# Substitutions in a minibinder designed against an ABM domain-containing protein

The target was an ABM domain-containing protein, of which the sequence used here may represent a single domain. The binder was a helical minibinder of 92 residues. All structures and binding effects described here were predicted computationally; none was measured.

Target sequence: MFDLIVIVRVPESDEIPAVADALARMRPLCLAEDGCVAWEAYQSQDDPGRFVLVERWASRAHWEAHDSGDAIQKIYVPELLPRIEREVHPSSPVSSAQ

Starting binder sequence: GARERRRRAFLDRLVRDLAAEAARRYGLSPEQGARAEEILRDVYERQYARHIFARLDRLAPGEVDGLHAELVAALPQPQFKRLRRRIRRLRQ

Predicted starting complex, target first:
């Protein structure tokens, strides 16, 4: 299992709706990919330019294959990346920590 | 290895040609163009390289110029306005 938290910031407030729309369109494409167990995007209620992505992949290799997929190449790269700043955090659930 | 050299060569060419296009678009001096190249290199290495290389690694040699042209043509598009603003400010 490969869990990923991505913090997204949108510096230009007029681009927030385009980012939200692009993330919404990515979700069904990501969930259809081999090894995608969960993929969710949340917009902060306190800071509308901040989004948090919560992703779960069956393995790191599945997540790496995602880089060449349609969600990344047709939406994320051409539409989101120019509009955002991001932090990518491979993570583990705290409740499963021993 | 050969993959890493191909990746570096592609990224270096891309950044130089993006900077040249920006310099023509905004009438930048040679010194301003060099600063534009530094900005573009930082942005593309940090934000784009991993995803560009995922595509590049799968392309035949004859397909590489198409990807390059696509990426250079993207800079004038609306989603790049923040990056273009940083570069345009070099004239001031």

The site on the target comprised a hydrophobic patch (Ile72, Tyr76, Val77, Leu81 and Pro82) and its more polar surroundings. These included Trp63, Asp67, Ser68 and Gln73 in helices, Glu85 and Arg86 on a strand, and an acidic stretch carrying Glu12, Asp14 and Glu15.

Each design was built from, and compared with, the best one so far, termed the reference. The starting binder served as the first reference.

## Helix 2 and the loop before helix 4

Design 1 carried p.Gln47Leu/p.Gln79Arg. In helix 2, binder Gln47 had hydrogen-bonded to the backbone of target Ile84 and, through its own backbone, to target Arg86. In the loop, binder Gln79 had hydrogen-bonded to the backbone of target Pro78 and rested against target Pro82 and Arg83. Once these substitutions were introduced, predicted binding became far weaker. The binder could not be placed reliably. Leucine cannot form a side-chain hydrogen bond, which may have contributed, but the substitutions were not tested separately.

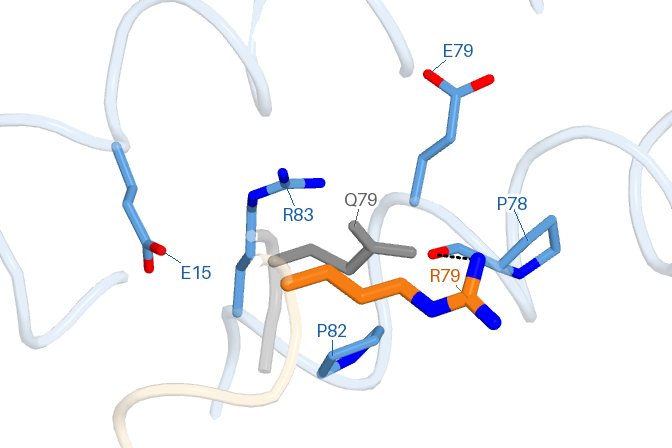
Binder substitution p.Gln79Arg beside target Pro78, Pro82 and Arg83, with the old side chain gray, the new one orange and target residues blue. The close-ups each come from a single predicted structure, whose polar contacts are dashed; the text counts only contacts that most of the models share.

Design 2 combined p.Arg46Gln/p.Phe80Leu. Binder Arg46, in helix 2, had only grazed target Arg86, whereas the loop residue Phe80 had lain against target Pro82. The prediction for this pair was that binding went sharply down. Gln46 kept the marginal contact, but Leu80 made no lasting one, and binder Gln79 lost its hold on target Pro78 and Pro82. New contacts from binder Gln47 and Pro76 did not compensate. Aromatic rings stack well on proline, so losing the phenylalanine plausibly unsettled the loop.

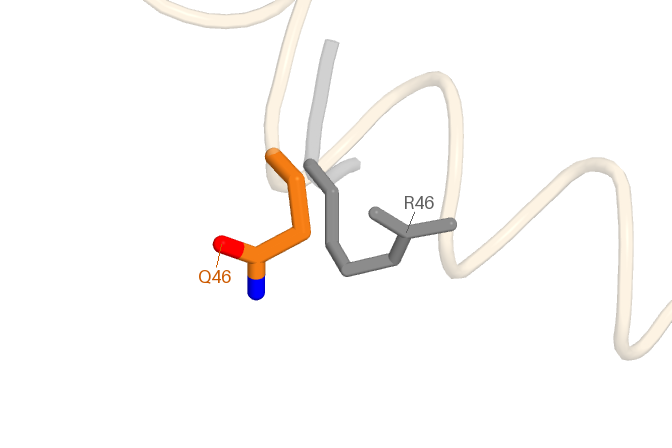
Binder substitution p.Arg46Gln, with no target residue near enough to be drawn.

Design 3 introduced p.Pro78Asn/p.Arg86Ile. The binder's own Pro78, in the loop, had brushed target Glu15, and its Arg86, in helix 4, had made no persistent contact. Relative to the reference, the variant was predicted to reduce binding greatly. No dependable binding mode emerged. The original contacts did not explain this, although proline may have helped to shape the loop.

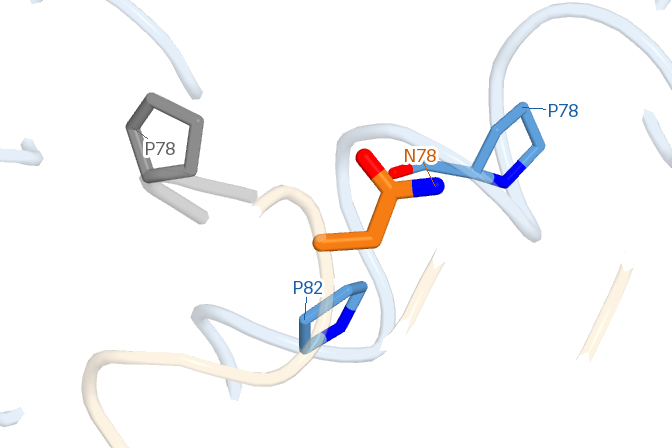
Binder substitution p.Pro78Asn, superimposed on the earlier design's pose, near target Pro78 and Pro82.

Design 4 altered helix 2 with p.Arg50Tyr/p.His51Leu. Binder Arg50 had lain against target Trp63 and Asp67, forming a salt bridge with the latter. Binder His51 had sat among target Ile72, Tyr76, Val77 and Leu81, hydrogen-bonding to target Arg86 and, through its backbone, to target Gln73. Given these substitutions, the variant was expected to fall far short of the reference in binding. Its position on the target was uncertain. The likely cost was the joint loss of a charge pair and a ring able both to pack and to hydrogen-bond.

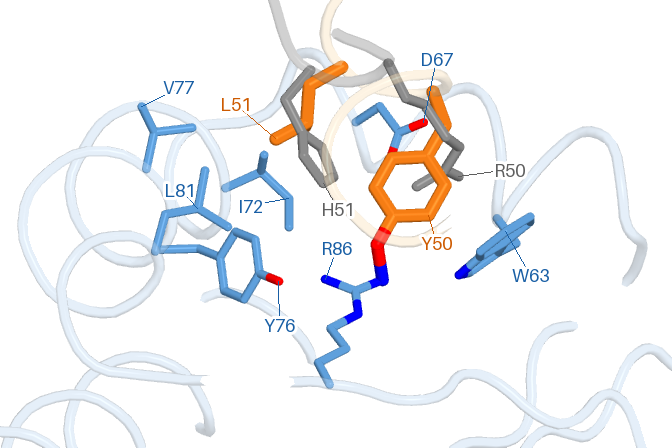
Binder substitutions p.Arg50Tyr/p.His51Leu among target Trp63, Asp67, Ile72, Tyr76, Val77, Leu81 and Arg86.

Design 5 carried p.Arg55Val/p.Gln79Met. Binder Arg55, in helix 2, had leaned on target Gln73, while Gln79 had engaged target Pro78, Pro82 and Arg83. With both in place, the design became a much weaker binder in the prediction. No trustworthy arrangement of the complex was found. Valine is short and poorly suited to helices, a possible cause that could not be separated from the loop change.

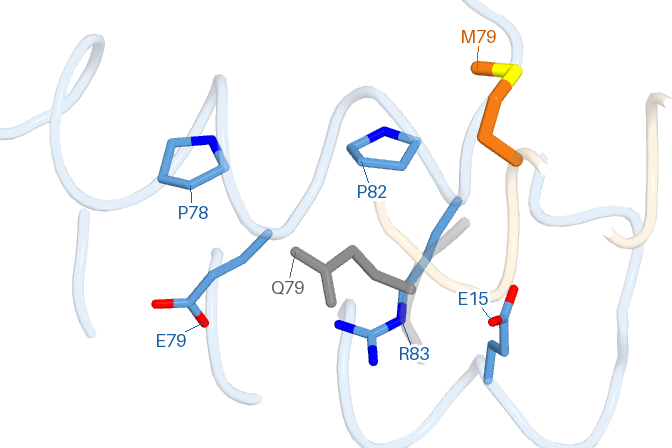
Binder substitution p.Gln79Met, superimposed on the earlier design's pose, near target Pro78, Glu79, Pro82 and Arg83.

## The acidic stretch and the surface around target Pro82

Design 6 carried p.Arg85Ala alone. Binder Arg85, in helix 4, had formed a salt bridge with target Glu12. The computed call was that binding went down. Ala85 had no stable contact with the target and other contacts were unchanged, suggesting that this charge pair contributed in its own right.

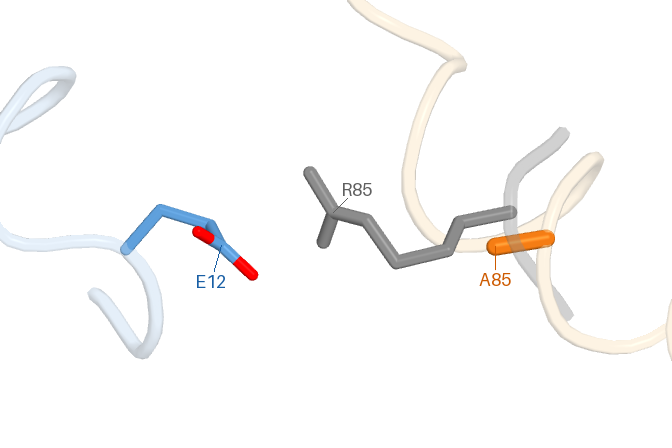
Binder substitution p.Arg85Ala opposite target Glu12.

Design 7 combined p.Tyr48Phe/p.Gln79Pro. Binder Tyr48, in helix 2, had touched target Leu81, and Gln79 had bonded to the backbone of target Pro78 while contacting Pro82 and Arg83. The predicted effect, relative to the reference, was to improve binding, and this design became the reference. Phe48 now lay against target Val77, Leu81 and Pro82. Pro79 gave up the hydrogen bond but fitted against target Pro78, Glu79, Pro82 and Arg83, while binder Lys81 lost contact with target Glu15. Removing the hydroxyl probably suited the hydrophobic patch, and proline may have stiffened the loop in a complementary shape.

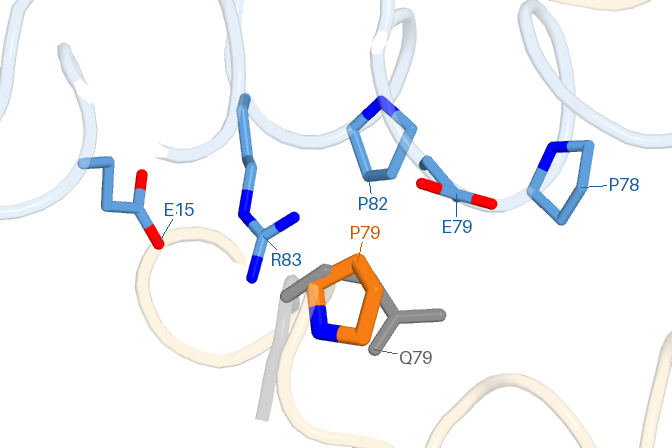
Binder substitution p.Gln79Pro beside target Pro78, Glu79, Pro82 and Arg83.

Design 8 introduced p.Arg50Tyr/p.Lys81Tyr. Binder Arg50 had contacted target Trp63 and paired with Asp67, and binder Lys81, in helix 4, had paired with target Asp14. The variant was expected to bind far less well than the reference. Tyr50 touched and hydrogen-bonded to target Asp67 but no longer reached Trp63. Tyr81 found no regular partner, and binder Ala54 parted from target Ser68. Removing positive charges that faced acidic residues was the likely cause.

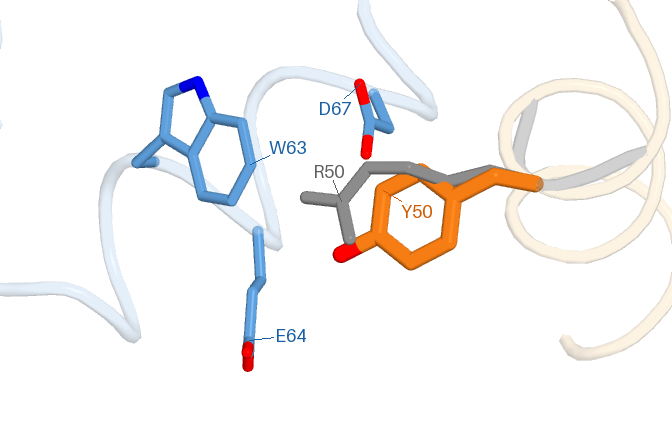
Binder substitution p.Arg50Tyr near target Trp63, Glu64 and Asp67.

## Helix 3 and the aromatic contacts

Design 9 carried p.Leu67Tyr, in helix 3, where binder Leu67 had made no sustained target contact. Once tyrosine was introduced, the design became a tighter predicted binder and replaced the reference. Tyr67 only skimmed target Gln73, so direct contacts did not readily explain the gain.

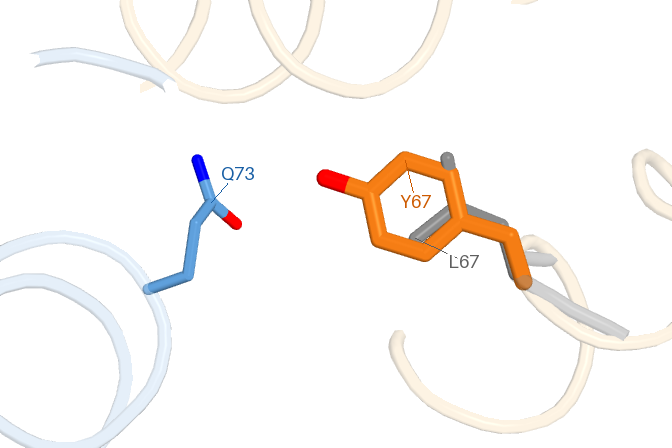
Binder substitution p.Leu67Tyr near target Gln73.

Design 10 carried p.Phe80Val, at the binder loop residue that had rested on target Pro82. Here the prediction was that binding fell steeply. The binder had no well-defined placement. This single substitution agreed with design 2, suggesting that smaller aliphatic side chains could not replace the ring, whether in covering target Pro82 or in supporting the loop.

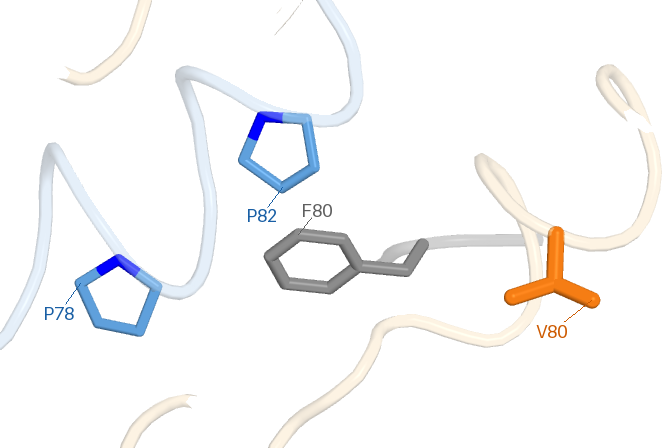
Binder substitution p.Phe80Val, superimposed on the earlier design's pose, beside target Pro78 and Pro82.

Design 11 combined p.Phe48Gln/p.Lys81Glu. Binder Phe48 had covered target Val77, Leu81 and Pro82, and Lys81 had formed a salt bridge with target Asp14. The modelled effect was to reduce binding greatly relative to the reference. No reliable complex was obtained. A polar amide facing the hydrophobic patch and a negative charge facing the acidic stretch were both plausible causes.

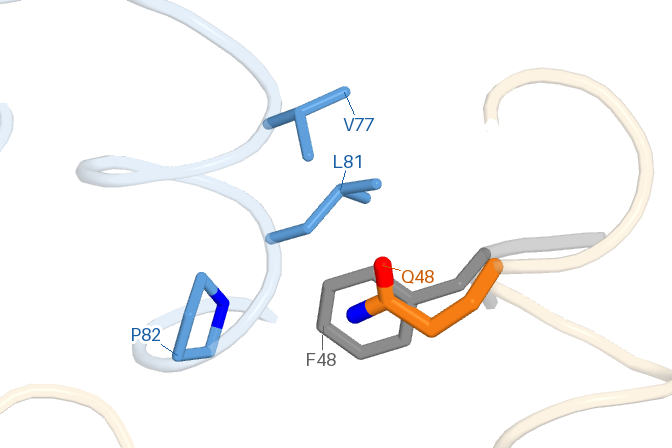
Binder substitution p.Phe48Gln facing target Val77, Leu81 and Pro82.

Design 12 introduced p.Leu75Phe in helix 3, where binder Leu75 had lacked any consistent target contact. Given this substitution, the variant was expected to roughly equal the reference in binding, and it was not carried forward. Phe75 also stayed clear of the target, so the position apparently tolerated a larger hydrophobic residue without benefiting from it.

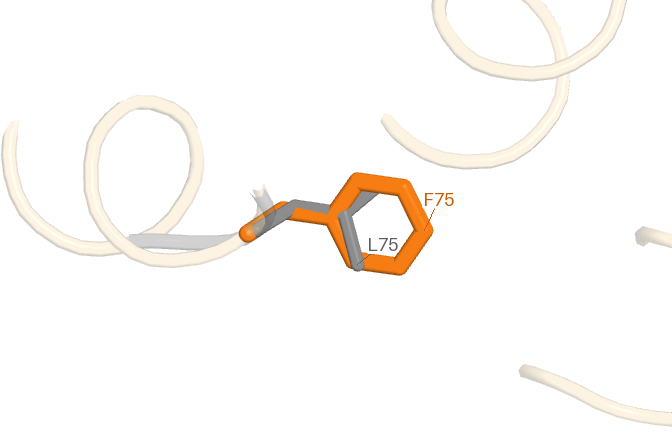
Binder substitution p.Leu75Phe, with no target residue close enough to be shown.

## The Asp67 edge of the target and the binder loop

Design 13 carried p.Ala54Leu. Binder Ala54, in helix 2, had sat against target Asp67 and Ser68. With leucine introduced, predicted binding became far weaker. Leu54 touched only Asp67. Binder His51 lost its contact with target Tyr76 and a hydrogen bond it had made to Asp67 in the reference, and the backbone of binder Gln47 lost its bond to target Arg86. The bulkier side chain probably prevented the helix from seating closely.

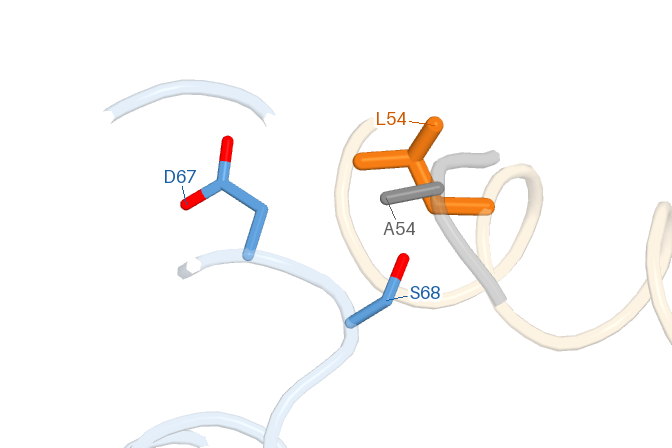
Binder substitution p.Ala54Leu beside target Asp67 and Ser68.

Design 14 combined p.Phe48Arg/p.Pro79Gln. Binder Phe48 had contacted target Val77, Leu81 and Pro82, and binder Pro79 had contacted target Pro78, Glu79, Pro82 and Arg83. The computed verdict was that binding went far down. Arg48 scarcely reached the hydrophobic residues, while Gln79 regained its hydrogen bond to target Pro78 but missed Glu79. Binder Gln47 and His51 both lost contact with target Leu81, although Lys81 gained contacts with target Glu12 and Glu15. A charged group presumably suited the patch poorly, but either substitution could have caused the loss.

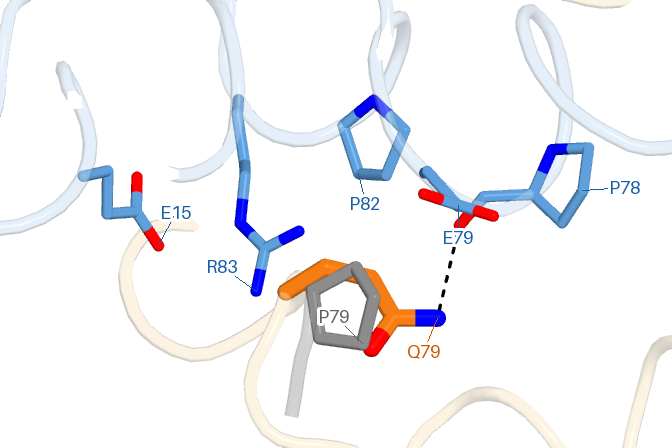
Binder substitution p.Pro79Gln near target Glu15, Pro78, Glu79, Pro82 and Arg83.

Design 15 carried p.Pro79Gln alone, replacing the ring that had fitted against target Pro78, Glu79, Pro82 and Arg83. Relative to the reference, this reversion was predicted to reduce binding greatly. Gln79 touched only target Pro82, and binder His51 lost contact with target Leu81. This isolated the value of proline in this background, probably reflecting its compact packing and restraint of the loop.

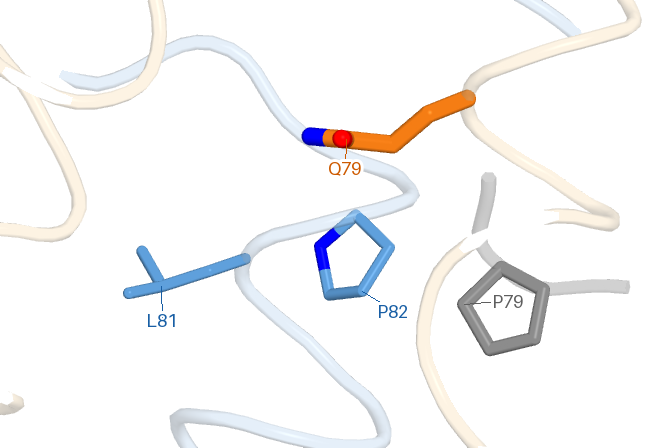
Binder substitution p.Pro79Gln, with the old binder superimposed on the new pose, near target Leu81 and Pro82.

## The hydrophobic patch and its charged flanks

Design 16 introduced p.His51Tyr/p.Lys81Arg. Binder His51 had occupied the hydrophobic patch and hydrogen-bonded to target Asp67, Arg86 and, through its backbone, Gln73. Binder Lys81 had paired with target Asp14. Given these substitutions, the variant was expected to surpass the reference in binding, and it became the new reference. Tyr51 kept the hydrophobic contacts and the bonds to Gln73 and Arg86, and it packed against Asp67 and Arg86, though it no longer hydrogen-bonded to Asp67. Arg81 formed salt bridges with target Glu12, Asp14 and Glu15, while binder Gln47 lost its backbone bond to target Arg86. Fuller packing and broader charge pairing may both have helped, but neither was isolated.

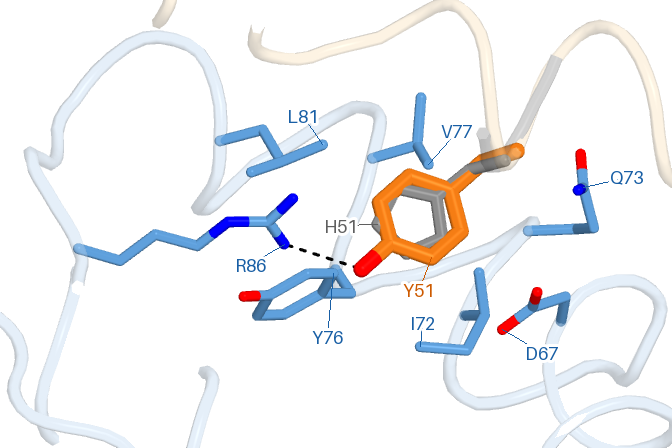
Binder substitution p.His51Tyr among target Asp67, Ile72, Gln73, Tyr76, Val77, Leu81 and Arg86.

Design 17 combined p.Phe48Leu/p.Arg50Met. Binder Phe48 had spanned target Val77, Leu81 and Pro82, and Arg50 had engaged target Trp63 and Asp67. Once these were introduced, the design became a weaker predicted binder and was not retained. Leu48 reached only Leu81, Met50 merely grazed Asp67, and binder Tyr51 stopped packing against target Arg86. Hydrophobicity alone apparently could not make up for the combined loss of a broad ring and a salt bridge.

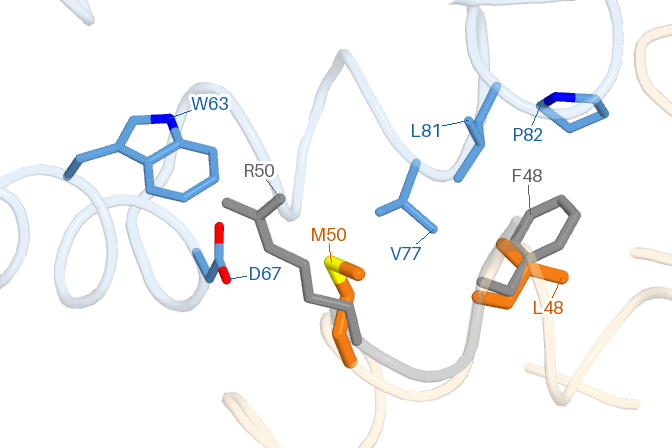
Binder substitutions p.Phe48Leu/p.Arg50Met beside target Trp63, Asp67, Val77, Leu81 and Pro82.

## The interface as a whole

Design 16 was the best overall, carrying p.Tyr48Phe/p.His51Tyr/p.Leu67Tyr/p.Gln79Pro/p.Lys81Arg. It was predicted to bind far better than the starting binder, and its interface was modelled with confidence.

Final binder sequence: GARERRRRAFLDRLVRDLAAEAARRYGLSPEQGARAEEILRDVYERQFARYIFARLDRLAPGEVDGYHAELVAALPQPPFRRLRRRIRRLRQ

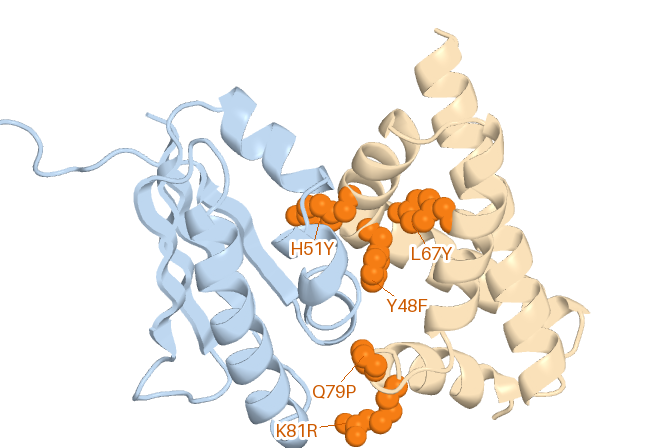
The whole final complex, with the target pale blue, the binder pale orange and the side chains that differ from the start as orange spheres.

The predictions favored aromatic residues on binder helix 2 against the target's hydrophobic patch: phenylalanine at position 48, and at 51 a ring that could also hydrogen-bond, with tyrosine in the best design. Beside them, they favored arginine at 50 for target Trp63 and Asp67, and a small residue at 54. In the binder loop, proline at 79 and phenylalanine at 80 suited the surface around target Pro82. On helix 4, positive side chains at 81 and 85 complemented the acidic stretch. Tyrosine at binder position 67 was favored for reasons that remained unclear. Binder Gln47, Arg55, Arg58 and Arg82 also made contacts, but were never varied individually.

The predictions disfavored added bulk at binder position 54, glutamine in place of proline at 79, smaller aliphatic residues at 80 and loss of the charge at 85. On the weaker evidence of paired substitutions, they also argued against non-aromatic residues at 48 and 51, and against removing the positive charge at 50 or 81.